User: The target is the molybdopterin synthase sulfur carrier subunit from Sulfurihydrogenibium.

Target sequence: MKVKVLYFSQVKDKVGKNEEEIEFEGKTLKDLVDVLVNKYPHIEDILKRSMFAVNESYETMDYNLQDNDIIAIIPPVSGG

Starting nanobody, numbered sequentially along the chain: EVQLVESGGGLVQAGGSLRLSCVASGITLGDNALAWYRQPPGNERDWVATIYKTYTFYADSVKGRFTVSRDNAKNTLYLQMNSLEPEDTATYYCWDDDHKIWGQGTLVTVSS

The two are predicted to dock like this:
């Protein structure tokens, strides 16, 4: 399936992109996260602490994705 | 000088509504990734909502009650808060994710 991932905060900085289309074989949000960790191994720890929103809503790792879903990765941010 | 300034906080009864504003100066908000966070008394700062281009995302605790939006002509980010609950009591901060800057915060107190 193909989805769009939106990167924020330190994830955006470490990936070097605001957004990316990811084509992968899988079904769940966890499957997508595994693909991202394989592609960007250096962000694994921050992804484990991040919240994931699919379309407009926070979702858990077992959420079933659909083609063209929009996934926002919301990492923790420190106050100034 | 670059600043984000929140306003619109105050005391409101449960079930009520408030609209928060975050006005930017020294930068143009444009299509930046912008967010609202809140810090309940004695707690850490929690994510509330994000807007990027036309995409919006909400924490589970506020979905269906809060709406994030922006008005680029006024260089302003908004948070419309409906059906407020005492658990929504916090200092609300706006965040520009592209420029990595926080506002000063505006206090919202929801009484039962």
């Amino acid at each position: 399936m193909k989805v769009k991932v939106l990167y924020f905060s330190q994830v955006k900085d470490k990936v070097g992109k605001n957004e990316e289309e990811i084509e992968f074989e899988g079904k769940t949000l966890k499957d997508l996260v595994d693909v991202l960790v394989n592609k960007y191994p250096h962000i694994e720890d921050i992804l484990k602490r991040s919240m994931f929103a699919v379309n407009e809503s926070y979702e858990t790792m077992d959420y079933n994705l659909q083609d063209n879903d929009i996934i926002a990765i919301i990492p923790p941010v420190s106050g100034g | 000088e670059v600043q984000l300034v929140e306003s619109g906080g105050g005391l409101v009864q449960a079930g009520g509504s408030l609209r928060l504003s975050c006005v930017a100066s020294g930068i143009t908000l444009g299509d930046n990734a912008l967010a609202w966070y809140r810090q309940p008394p004695g707690n850490e700062r929690d994510w509330v909502a994000t807007i990027y281009k036309t995409y919006t995302f909400y924490a589970d605790s506020v979905k269906g009650r809060f709406t994030v939006s922006r008005d680029n002509a006024k260089n302003t980010l908004y948070l419309q808060m409906n059906s407020l609950e005492p658990e929504d009591t916090a200092t609300y901060y706006c965040w520009d994710d592209d420029h990595k800057i926080w506002g000063q915060g505006t206090l919202v107190t929801v009484s039962s």

Expert: All structures and binding effects here come from computation, not from measurement.

User: If F57R and D98E go into the binder together, is the complex more or less stable?

Expert: Less stable, in the prediction. The binder's Phe57, in CDR2, lies against a largely nonpolar patch of the target that includes Leu6, Ala53, Ile70 and Ala72. With Arg57 the nanobody adopts a different pose, and the arginine hydrogen-bonds to the backbone of target Arg49 and Ile74 while touching Met51, Ile74 and Pro76. In CDR3, Glu98 keeps the salt bridge that Asp98 makes with target Lys12. Trading the ring for a charge is the likelier cause, though the paired edits can't be separated.

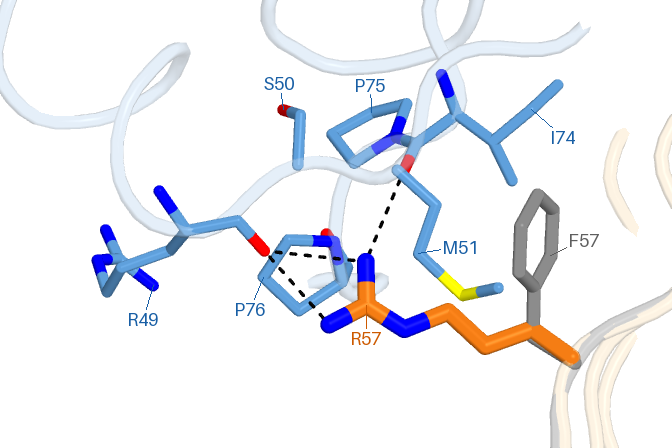
F57R near target Arg49, Met51, Ile74 and Pro76, with the old binder laid onto the new pose, the old side chain in gray, the new one in orange and the target in blue. Throughout, dashed lines are the polar contacts of just the one model drawn; the text follows the consensus of the predictions, so the two can differ.

User: What is your best estimate of whether F57M strengthens, weakens or preserves binding?

Expert: It weakens it, by this estimate. Met57 still reaches target Ala53, Glu56 and Ala72 and adds Phe8, but gives up Leu6, Asn55 and Ile70. The hydrogen bonds from binder Tyr58 to target Glu56 and from binder Lys63 to target Ser57 also go. A flexible chain apparently fills this site less well than a flat ring, even when both are hydrophobic.

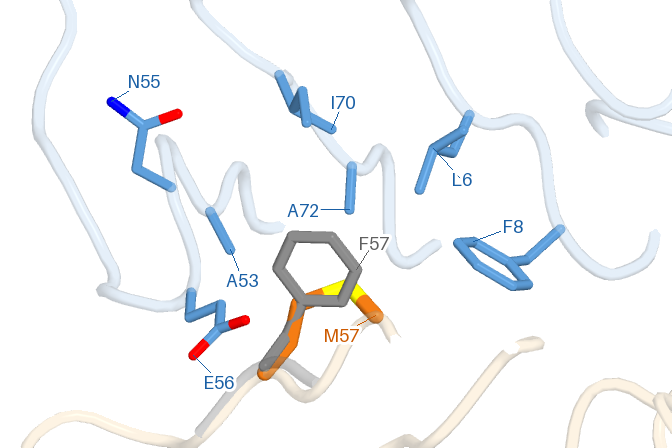
F57M among target Leu6, Phe8, Ala53, Glu56, Ile70 and Ala72.

User: Is binding lost with Y58H?

Expert: No, it is predicted to be preserved. The binder's Tyr58 meets target Glu56 backbone to backbone, whereas His58 has no lasting contact. Binder Thr56 also loses its hydrogen bond to Glu56, and binder Tyr52 gains contact with target Asn18. These bonds to the Glu56 loop seem dispensable. With no gain, the starting design remains the parent sequence.

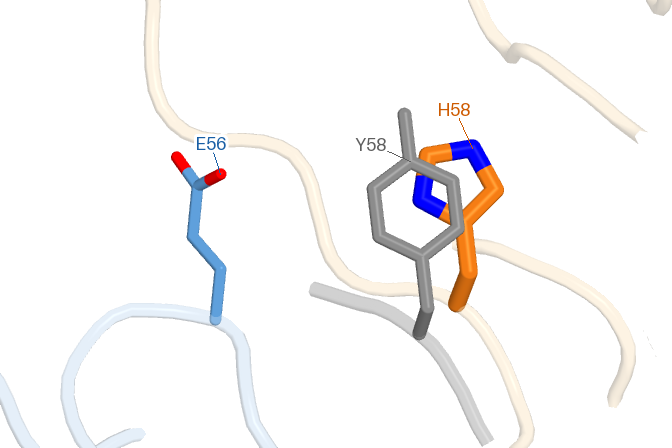
Y58H beside target Glu56.

User: Does the Y52R design retain, exceed or fall short of the parent sequence's binding?

Expert: It falls far short in the prediction. The binder's Tyr52, in CDR2, rests against target Leu6 and Phe8 and hydrogen-bonds to Glu19. Arginine might in principle pair with that glutamate, but this design yields no reliable binding arrangement, so there are no new contacts to interpret. Losing the ring over Leu6 and Phe8 is a plausible cause.

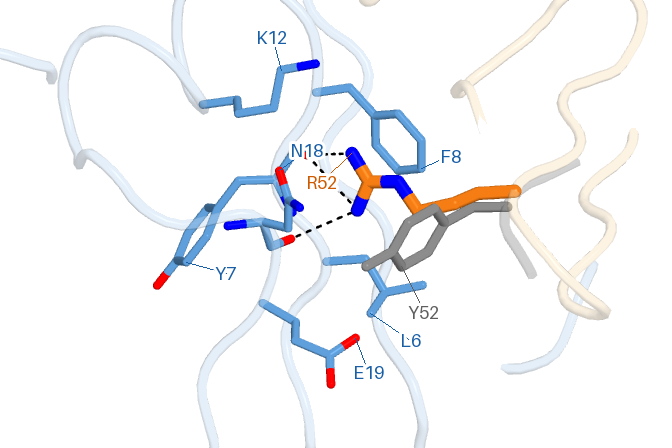
Y52R with target Leu6, Phe8, Lys12 and Glu19.

User: Up, down or flat: how does K100E affect binding?

Expert: Flat, as modelled. The binder's Lys100, in CDR3, forms a salt bridge with target Asp13 but also sits near the positive Lys12. Glu100 removes both the attraction and the repulsion, and puts a negative charge near Asp13. Neither charge appears to suit this mixed spot better, and the parent sequence keeps lysine.

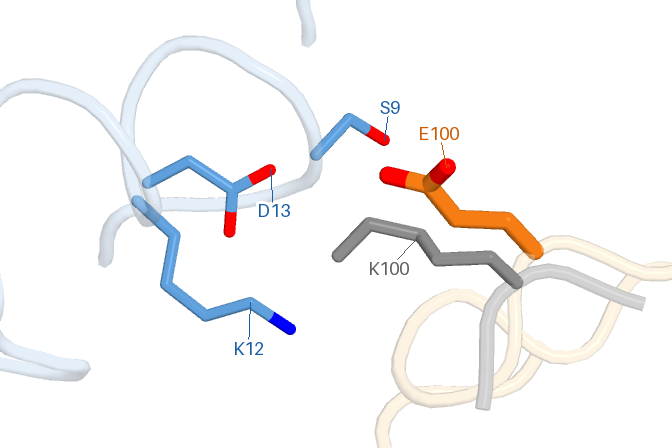
K100E near target Ser9, Lys12 and Asp13.

User: With A33D in the binder, is the complex more or less stable?

Expert: It is predicted to be more stable. The binder's Ala33, in CDR1, touches target Phe8. Asp33 keeps that contact and adds a salt bridge to target Lys12, which probably explains the gain. The pose also shifts, bringing binder Trp47 against target Val77, Tyr52 against Asn18 and Phe57 against Phe8. Binder Tyr55 loses its hydrogen bond to target Lys4, and Thr56 and Tyr58 lose theirs to Glu56. A33D joins the parent sequence.

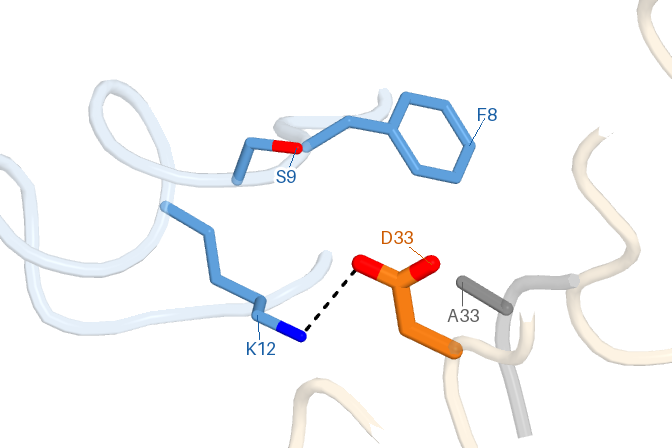
A33D beside target Phe8, Ser9 and Lys12.

User: Would you estimate that D97Y strengthens, weakens or preserves binding?

Expert: It weakens it greatly, by this estimate. In the parent sequence, CDR3's Asp97 forms a salt bridge with target Lys12 while lying near Asp13. Tyr97 lies against target Phe8 and Ser9 instead, and the pose shifts. Binder Phe57 comes away from target Phe8 and Ile74, and Trp47 from Val77. New contacts, including hydrogen bonds from binder Tyr58 and Lys63, don't compensate. The position seems to need a small acid facing Lys12, though lost charge and added bulk could both matter.

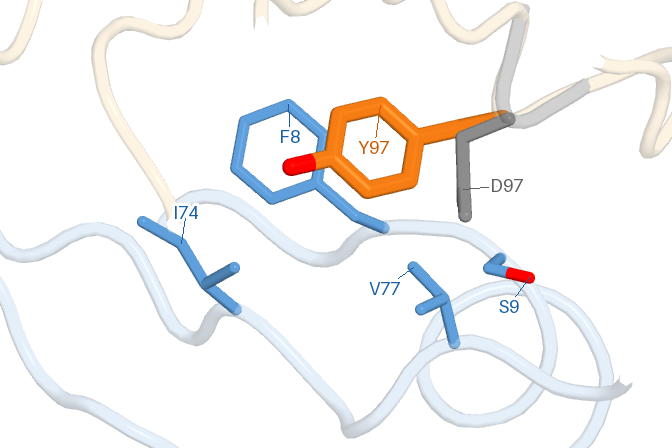
D97Y near target Phe8 and Ser9, with the old binder laid onto the new pose.

User: Is binding lost with F57Y?

Expert: No, the prediction shows a gain. Tyr57 touches the same target residues as Phe57: Phe8, Ala53, Glu56, Ala72 and Ile74. Nearby, binder Tyr52 now also lies against target Glu19. The ring presumably preserves the fit, but the added hydroxyl shows no hydrogen bond, so the contacts don't fully explain the improvement. F57Y is carried forward alongside A33D.

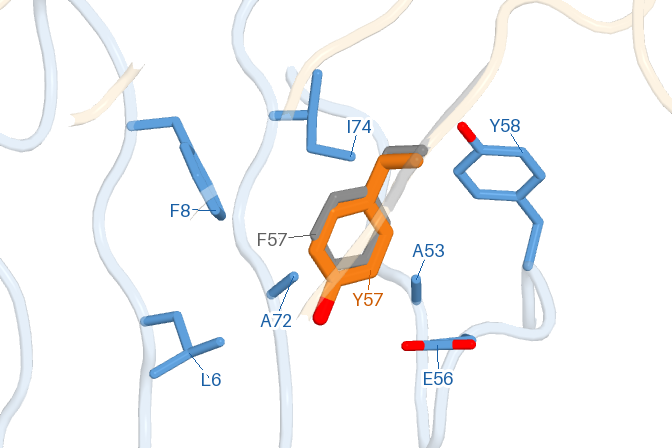
F57Y among target Phe8, Ala53, Glu56, Ala72 and Ile74.

User: Does a design with N32G and L34Q retain, exceed or fall short of the parent sequence's binding?

Expert: It is predicted to exceed it. These CDR1 positions flank the binder's Asp33, and neither makes a persistent contact with the target before or after, so contacts offer no explanation. Glycine allows more backbone conformations, and the pair might change how the loop presents Asp33, but that is speculation. Neither edit can be credited alone, and both enter the parent sequence.

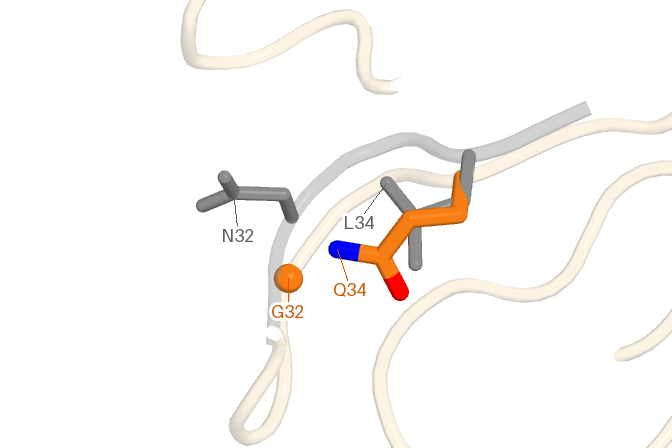
N32G and L34Q, with no target residue close enough to be drawn.

User: Is binding up, down or flat with Y55L?

Expert: Flat, in the prediction. The binder's Tyr55, in CDR2, covers target Leu6 and Ile70. Leu55 keeps Ile70 and exchanges Leu6 for Glu56. Binder Thr56 gains a hydrogen bond to target Glu56 while Lys63 loses one, and binder Asp97 settles against target Lys12. A ring seems unnecessary at 55, but leucine brings no advantage and isn't kept.

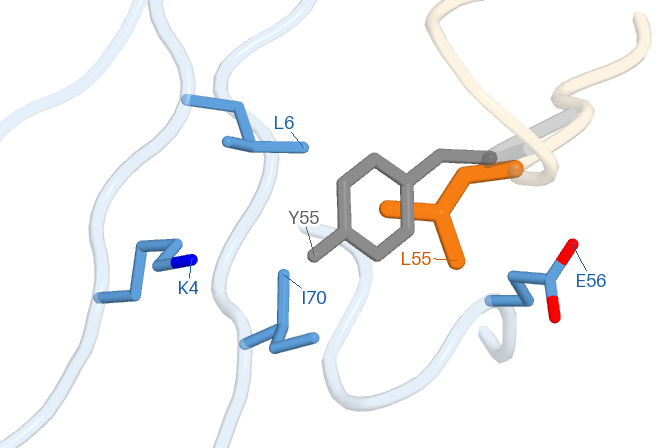
Y55L near target Lys4, Leu6, Glu56 and Ile70.

User: If Y55S goes in, is the complex more or less stable?

Expert: About equally stable, as computed. Ser55 only grazes target Leu6 and Glu56, and the tyrosine's contact with Ile70 is gone. Since a small polar residue does as well, the hydrophobic contact at this position probably contributes little. The parent sequence is unchanged.

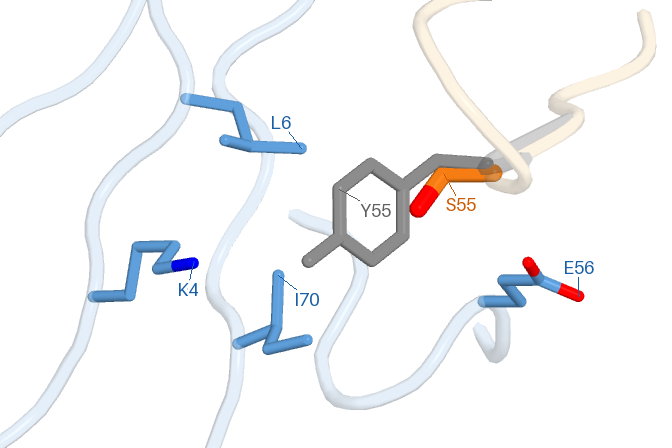
Y55S near target Lys4, Leu6, Glu56 and Ile70.

User: What is your best estimate for K53H: is binding strengthened, weakened or preserved?

Expert: Preserved, by this estimate. The binder's Lys53, in CDR2, forms a salt bridge with target Glu19, which the shorter, mostly neutral His53 hardly reaches. Salt bridges exposed to water often add little, and that may be the case here. Lysine stays.

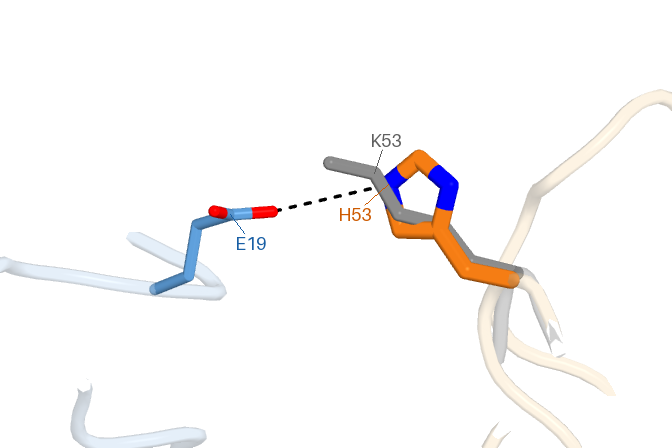
K53H beside target Glu19.

User: Is binding lost with Y52F and Y58F together?

Expert: No, it is expected to hold. The binder's Phe52 keeps the tyrosine's contacts with target Leu6, Phe8, Asn18 and Glu19, losing only the hydrogen bond to Glu19. Binder position 58 bonds through its backbone to the target's own Tyr58, and phenylalanine does so too. Unless the edits offset each other, neither hydroxyl matters much. Both tyrosines stay in the parent sequence.

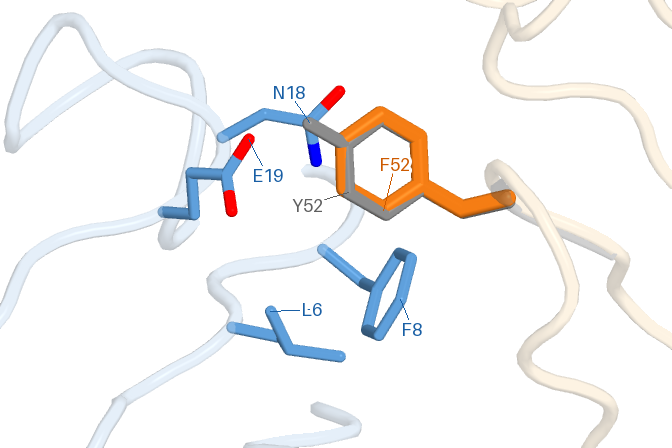
Y52F against target Leu6, Phe8, Asn18 and Glu19.

User: Does the design with Y52I and T56Y retain, exceed or fall short of the parent sequence's binding?

Expert: It is predicted to fall far short. The binder's Ile52 still touches target Leu6 and Phe8 but no longer reaches Asn18 or Glu19. Binder Tyr56 only brushes target Glu56, where Thr56 makes a backbone hydrogen bond. Binder Tyr57 also loses target Phe8 and Ile74, although Ala35 and Asp97 gain contact with Phe8. The result fits a need for a ring at 52, as the arginine and phenylalanine designs suggest, but the bulk added at 56 could share the blame.

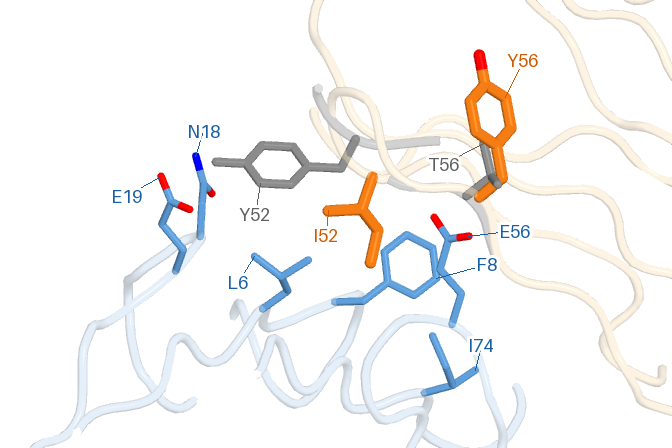
Y52I and T56Y with target Leu6, Phe8, Asn18, Glu19, Glu56 and Ile74.

User: Up, down or flat for Y55R?

Expert: Flat, as modelled. Arg55 stays against target Ile70 but leaves Leu6, and binder Thr56 loses its backbone hydrogen bond to target Glu56. Aromatic, aliphatic, small polar and positive side chains all fare alike at 55, which suggests that it lies at the rim of the interface. This edit isn't carried forward.

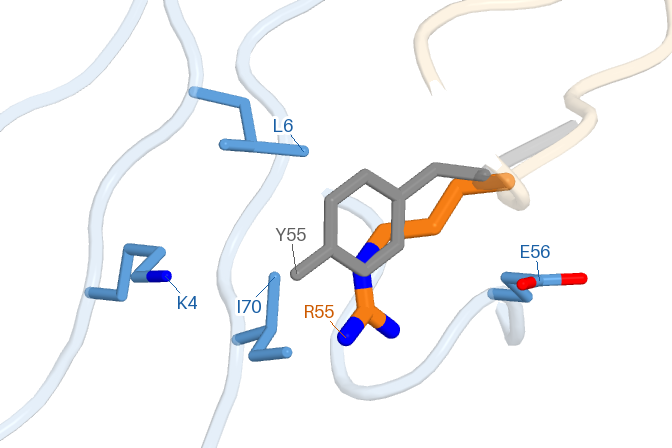
Y55R near target Lys4, Leu6, Glu56 and Ile70.

User: And with Y57N in the binder, is the complex more or less stable?

Expert: Much less stable, in the prediction. In the parent sequence, Tyr57 spans target Leu6, Phe8, Ala53, Glu56, Ala72 and Ile74, whereas Asn57 makes only a glancing contact with Met51. The pose shifts, and binder Trp47, Thr50 and Tyr52 lose target Ile74, Phe8 and Leu6, respectively. Binder Tyr55 moves onto target Glu56 and Ala72, and Asp33 bonds to the backbone of Ser9, without making up the loss. A small polar amide probably cannot cover this nonpolar surface or hold the neighboring contacts in place.

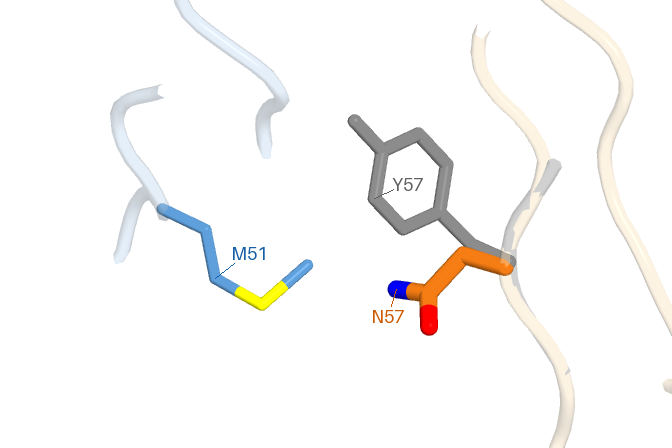
Y57N near target Met51, with the old binder laid onto the new pose.

User: Which design is best overall?

Expert: The one carrying N32G, A33D, L34Q and F57Y. Its predicted binding is far better than that of the starting nanobody, and its interface is modelled with confidence.

Final sequence: EVQLVESGGGLVQAGGSLRLSCVASGITLGDGDQAWYRQPPGNERDWVATIYKTYTYYADSVKGRFTVSRDNAKNTLYLQMNSLEPEDTATYYCWDDDHKIWGQGTLVTVSS

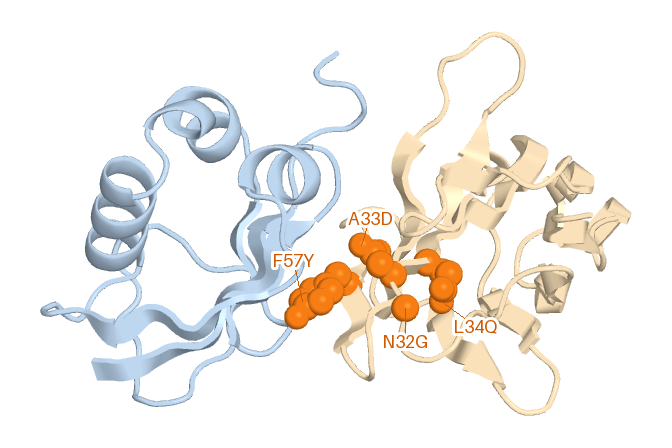
The whole final complex, with the target in pale blue, the binder in pale orange and the side chains that differ from the start as orange spheres.

User: What does this target want from a binder?

Expert: The predictions favor aromatic rings from CDR2 over the target's nonpolar strand residues, especially Leu6, Phe8, Ala72 and Ile74. Binder position 57 does best with tyrosine, followed by phenylalanine, and position 52 appears to accept either. They also favor aspartates at binder 33 and 97, facing target Lys12. Gly32 and Gln34 help as a pair, for reasons the contacts don't reveal. Binder Tyr37, Trp47 and Thr50 add contacts but are never varied, so their importance is unknown.

Binder positions 53, 55, 58 and 100 tolerate the substitutions tried. The changes to avoid, according to the predictions, are removing the ring at 57 or 52 and putting a bulky neutral residue in place of Asp97.